Substitutions in a minibinder designed against a Sphingomonas DUF3168 protein

The target was a DUF3168 domain-containing protein from Sphingomonas, and the sequence used may represent one domain of it. The binder was a helical minibinder of 73 residues. All structures and binding outcomes were predicted computationally, and none was measured in an assay.

Target sequence: MIEAKLTSLLRTVCPSVFPVNAPQGVKAPFVIYSRVSTTRLRDFDGPTGNAMPTFRVDVYALDFDLARSLASSIRKKLDGYSDDTLDDCQLVNEQDLSDLTNNVALTRINLEFKVSHKE

Starting binder sequence: QNYSYEEYRDFFAALRDYFIRRMERNGDPEAVRARAREIFGGLSEEMLRGIAESLREADPGSEAYRQFLEVLQ

Backbone model:
């Protein structure tokens, strides 16, 4: 549910969006997302049904400026986003990383979003 | 998969921002075009038109828009 919504939003920014791992042979630019943690809210009566998963969103591109453009678009799209499915989506970290795997100059920018929703 | 402008507006906006920054740094549309070819293996006419449309929506009188139209020729 929440992952499908996140995928839909990210695909408006980059057509190639995948969970967890990029398929073999996928060409840059692409976006990978994964859940890195989840906080479930409780009160004195037990679980409230609200959850706050944190998602890692990685933008990969062969050019740093292109990666920055895509990351900026993702930030503008997701930071502060809400709808019937998501109560809130909050950017909590952004980090420029380089990835020289297999001598390929593939730039990576990591964004982390805390998402609030009712389960 | 086709790249309808409405469906991929934000993708074209990201590409637009990339071209604007490269042009501001280099000032040479042909150098920007050459770099884009390296990245994408050759820009399709569909992608170029999407970028142009995004530039036109953002600031139709901008120098970046006019320079980009020259690259399309």
């Amino acid at each position: 549910m929440i992952e499908a919504k996140l995928t839909s939003l990210l695909r408006t920014v980059c057509p190639s969006v995948f969970p967890v791992n990029a398929p073999q042979g996928v060409k840059a630019p692409f976006v990978i997302y994964s859940r890195v943690s989840t906080t479930r809210l409780r009160d004195f009566d037990g679980p409230t049904g609200n959850a706050m998963p944190t998602f890692r969103v990685d933008v990969y591109a062969l050019d740093f400026d292109l990666a920055r453009s895509l990351a900026s678009s993702i930030r503008k799209k997701l930071d502060g986003y809400s709808d019937d499915t998501l109560d809130d989506c909050q950017l909590v970290n952004e980090q420029d990383l380089s990835d020289l795997t297999n001598n390929v100059a593939l730039t990576r920018i990591n964004l982390e979003f805390k998402v609030s929703h009712k389960e | 998969q086709n790249y309808s402008y409405e469906e991929y507006r934000d993708f074209f906006a990201a590409l637009r921002d990339y071209f604007i920054r490269r042009m501001e740094r280099n000032g040479d549309p042909e150098a920007v075009r050459a770099r884009a070819r390296e990245i994408f293996g050759g820009l399709s006419e569909e992608m170029l038109r999407g970028i142009a449309e995004s530039l036109r929506e953002a600031d139709p009188g901008s120098e970046a828009y006019r320079q980009f139209l020259e690259v399309l020729q």

The target site combined a nonpolar patch (V13, P15, L66 and L70) with the acidic pair D63 and D65 and the polar residues S69 and K77. In the starting model, the binder's first helix lay along this surface, and its second helix met D63 and L66. Each variant was made from the best design so far and compared with it.

1. The I39V variant was predicted to bind more tightly than the starting design. In the binder's second helix, I39 had rested against target D63, whereas V39 contacted both D63 and L66. The smaller branched side chain may have let the helix settle closer to the nonpolar L66. V39 was carried forward.

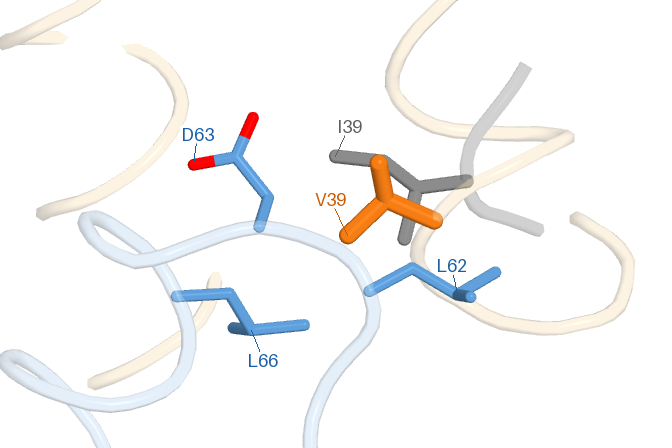
I39V near target L62, D63 and L66, with the old side chain in gray, the new one in orange and target residues in blue. Each close-up shows one of several predicted models, with close polar atoms joined by dashes; the discussion ignores those that don't recur across predictions.

2. Y8H/E38Q greatly weakened predicted affinity. Binder Y8, in the first helix, had lain against target P15, while E38, in the second, only grazed target L62. The variant could not be placed reliably on the target, so its contacts were unknown and the loss could not be assigned to either substitution. Neither was kept.

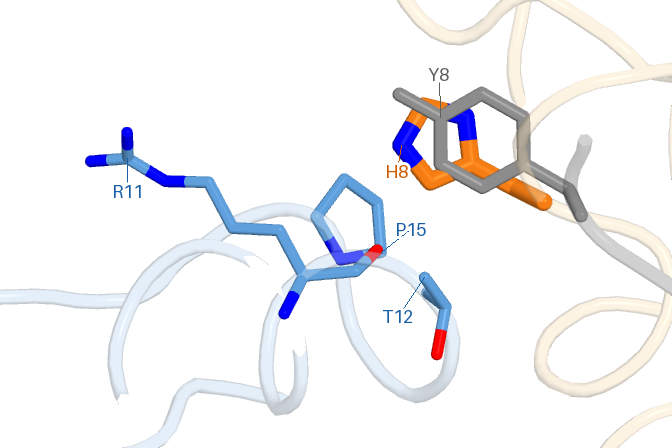
Y8H near target R11, T12 and P15.

3. Much weaker binding was computed for Y8H alone. The binding mode again became uncertain, showing that this substitution was sufficient for a large loss without E38Q. Aromatic rings stack well on proline, and the smaller, more polar histidine probably covered target P15 less well than tyrosine. Y8 was retained.

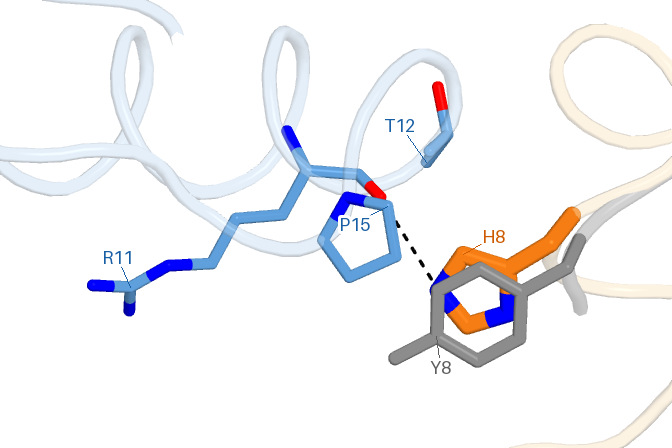
Y8H beside target R11, T12 and P15.

4. In the A14Y/V39D variant, the modelled interaction was strongly disfavoured. Binder A14, in the first helix, had sat against target S69 and L70, where tyrosine may have lacked room. V39D put a negative charge where valine had met target D63 and L66. With no dependable model of the complex, crowding and repulsion both remained possible causes, and the pair was discarded.

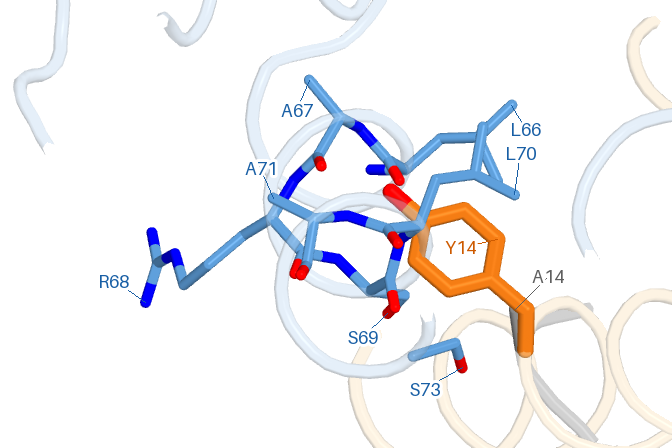
A14Y, laid onto the earlier design's pose, among target residues L66 to A71 and S73.

5. Y3F/Y8L was a large loss for predicted binding. Both binder tyrosines had contacted target P15, Y3 from the N-terminal loop and Y8 from the first helix. The replacements were nonpolar but removed both hydroxyl groups and one ring. The complex was too uncertain to show which change mattered, and both tyrosines stayed.

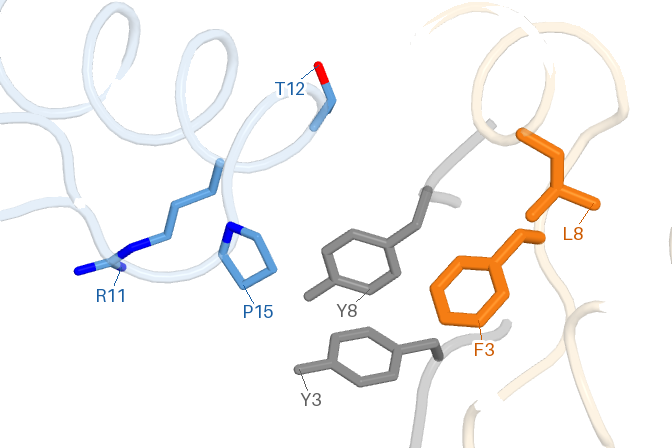
Y3F/Y8L, laid onto the earlier design's pose, near target R11, T12 and P15.

6. The Y3W variant was predicted to bind far less tightly than the best design so far. It had no reliable placement, although it preserved an aromatic ring at a position that had touched target P15. That single earlier contact did not explain so large an effect. The substitution was dropped.

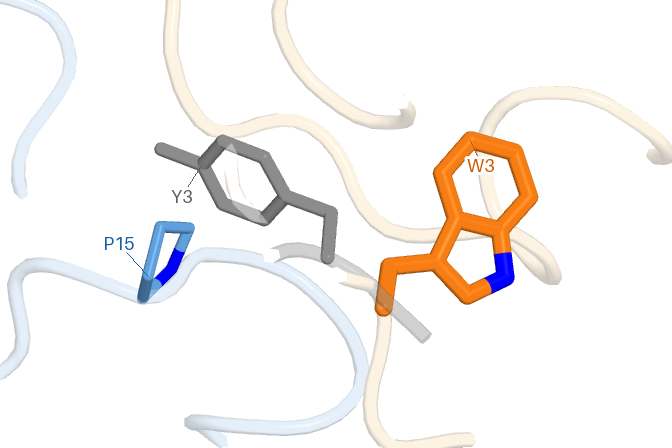
Y3W near target P15.

7. F11Y/V39F sharply reduced predicted affinity. Binder F11, in the first helix, had nestled among target V13, P15 and L70, with a backbone hydrogen bond to T12. Tyrosine may have brought a hydroxyl into these nonpolar surroundings, while phenylalanine at position 39 may have crowded target D63 and L66. The binding mode was unresolved, the effects could not be separated, and neither change was kept.

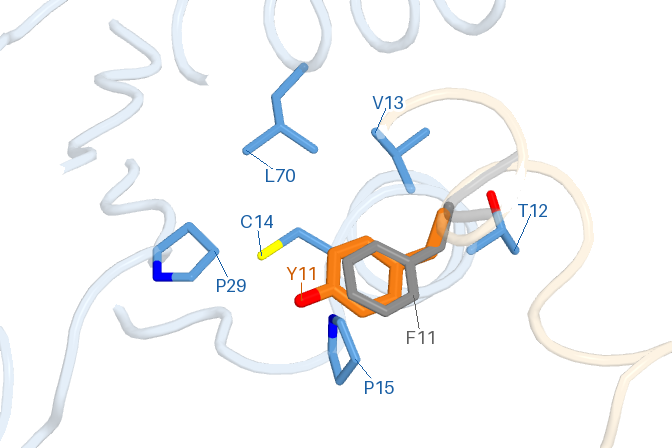
F11Y among target T12, V13, C14, P15, P29 and L70.

8. Far weaker binding was computed for Y3R/R25W. The pair replaced the binder ring beside target P15 with a charged side chain and removed the arginine, late in the first helix, that had formed a salt bridge with target D65. Either could have contributed, and no trustworthy complex emerged. The variant was discarded.

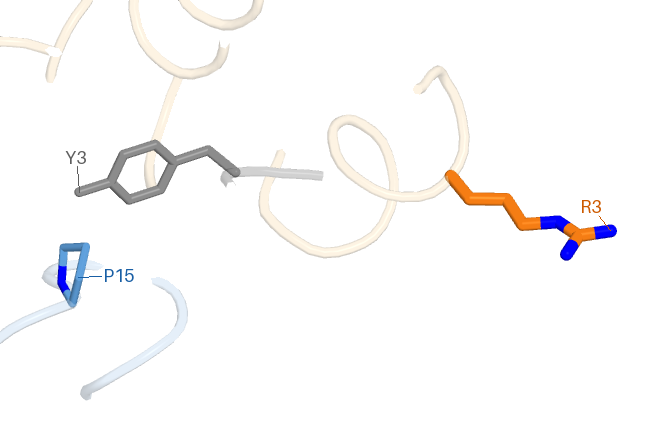
Y3R, laid onto the earlier design's pose, near target P15.

9. With Y18Q/R21L, the predicted interaction was heavily disfavoured. In the binder's first helix, Y18 had hydrogen-bonded to target D63 and lain against D63, D65 and L66. R21 had hydrogen-bonded to target S69 and the backbone of D65. Glutamine lacks the broad ring and leucine cannot form side-chain hydrogen bonds, which together may explain the loss. The variant's own contacts were uncertain, and it was not kept.

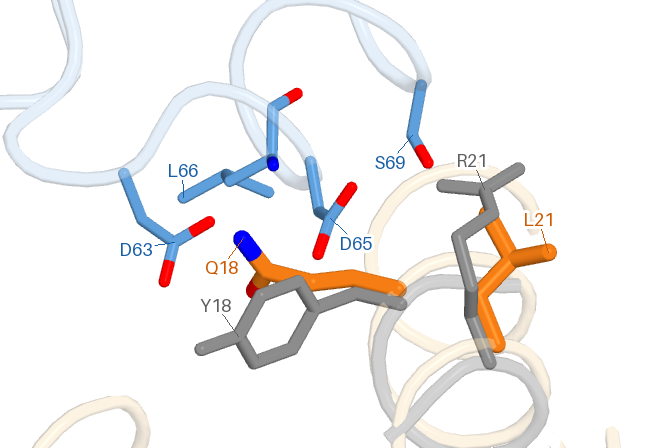
Y18Q/R21L, laid onto the earlier design's pose, near target D63, D65, L66 and S69.

10. L15H was a major setback for predicted binding. Binder L15, in the first helix, had made only marginal contact with target L66, yet replacing it left the binding mode undefined. A polar ring may have suited this nonpolar spot poorly or disturbed the binder's own core. L15 was retained.

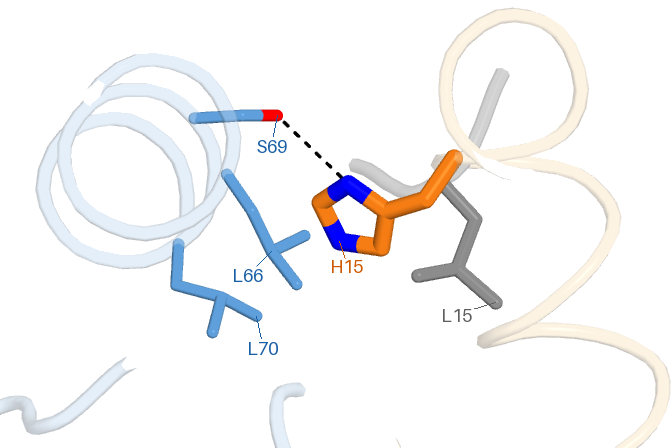
L15H near target L66, S69 and L70.

11. The F11I variant was predicted to bind much less tightly than the best design so far. Isoleucine preserved nonpolar character, but the complex could no longer be modelled with confidence. The shorter, branched side chain probably failed to fill the space among target V13, P15 and L70, suggesting that shape mattered here. F11 stayed.

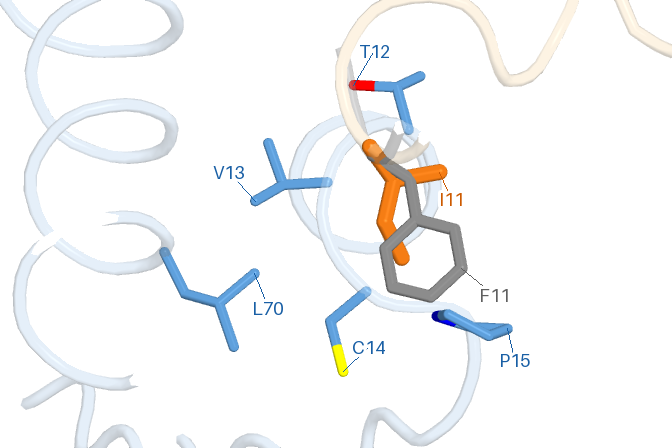
F11I among target T12, V13, C14, P15 and L70.

12. Y8N greatly lowered predicted affinity. The small polar amide replaced the ring that had covered target P15, and the binder's placement became unreliable. Together with the histidine and leucine variants, this suggested that binder position 8 needed a large aromatic face. The substitution was discarded.

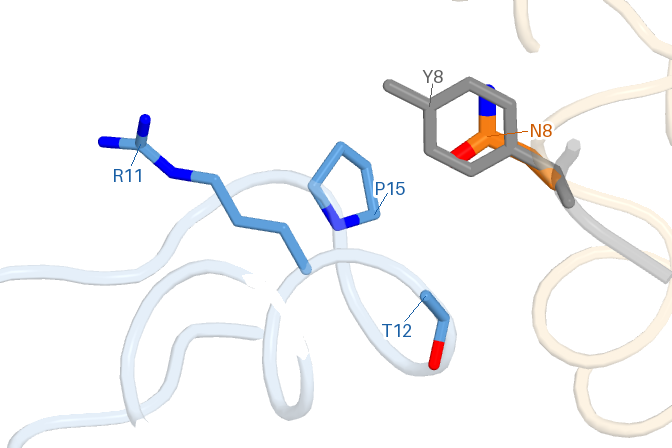
Y8N near target R11, T12 and P15.

13. Tighter binding was computed for R22E/E38L. Binder R22, in the first helix, had formed salt bridges with target D63 and D65, whereas E22 placed a like charge near both. L38, like E38, only brushed target L62. Elsewhere, binder F11 gained contact with target P29 and A14 gained a backbone hydrogen bond to S69, while R21 lost its bond to S69. The contacts at the substituted positions did not explain the gain, although a small shift of the binder may have contributed. Both substitutions were carried forward.

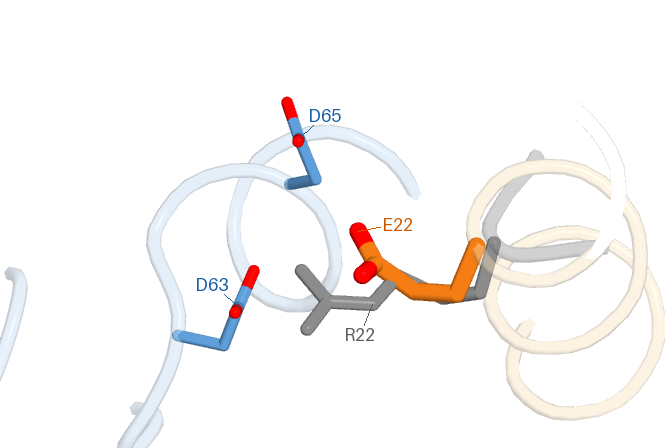
R22E near target D63 and D65.

14. In the F11W variant, the modelled interaction was strongly disfavoured. Tryptophan kept phenylalanine's contacts with target V13, C14, P15 and L70 but lost P29. Binder D10 lost its salt bridge with target K77, and A14 lost both its hydrogen bond to S69 and its contact with L70. New contacts of binder L38 with target L62 and binder L43 with target P29 evidently did not compensate. The larger ring probably displaced the first helix, and F11 was retained.

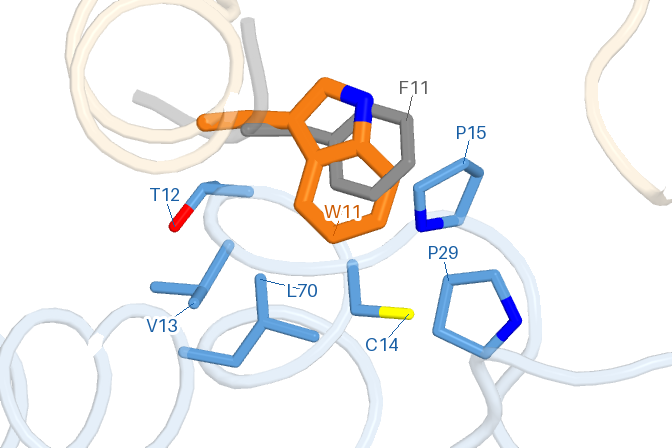
F11W among target T12, V13, C14, P15, P29 and L70.

15. E22R/G27P was a gain for predicted binding. Restoring binder R22 replaced the like-charge pairing with salt bridges to target D63 and D65. Position 27, in the loop after the first helix, had no lasting target contact as either glycine or proline. The salt bridges offered a plausible explanation, but proline may also have stiffened the loop, and neither change was tested alone. Both were carried forward.

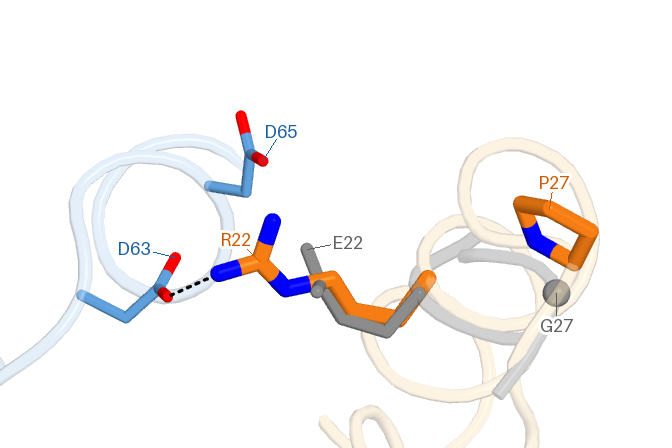
E22R/G27P, with target D63 and D65 drawn.

16. The R22H variant was predicted to bind less tightly than the best design so far. Binder H22 made no persistent target contact, leaving the salt bridges with D63 and D65 unreplaced. Histidine is shorter than arginine and mostly neutral, which probably accounted for the loss. Arginine thus appeared helpful but not essential, since variant 13 had improved while carrying glutamate. R22 stayed.

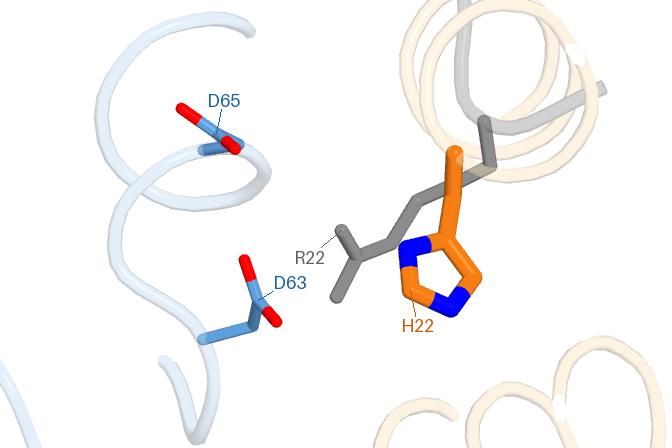
R22H near target D63 and D65.

The best design overall was variant 15, which differed from the start by E38L/I39V/G27P. Its predicted binding was far better than that of the starting design, and its interface was modelled with confidence.

Final binder sequence: QNYSYEEYRDFFAALRDYFIRRMERNPDPEAVRARARLVFGGLSEEMLRGIAESLREADPGSEAYRQFLEVLQ

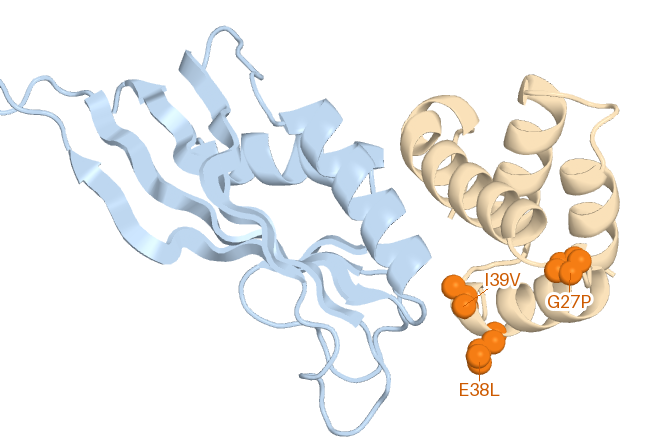
The final complex, with the target in pale blue, the binder in pale orange and the side chains that differ from the start as orange spheres.

Against this target, the predictions favoured closely fitted nonpolar side chains on the nonpolar patch. Binder F11 contacted target V13, C14, P15, P29 and L70, and both isoleucine and tryptophan fared far worse. Binder Y8 and M47 covered target P15, a small A14 sat against S69 and L70, and L15, V39 and F40 gathered around L66. Valine was preferred to isoleucine at position 39.

At the acidic end, the favoured design presented binder R22, R25 and R35 for salt bridges and Y18 for a hydrogen bond to target D63. Binder D10 paired with target K77. The predictions argued against smaller polar residues at position 8, histidine at 15 or 22, and tryptophan at 3, even though Y3 was not among the final contacts. Bulk at 14, bulk or negative charge at 39, and replacement of Y18, R21 or R25 also appeared risky, but were tested only in combination.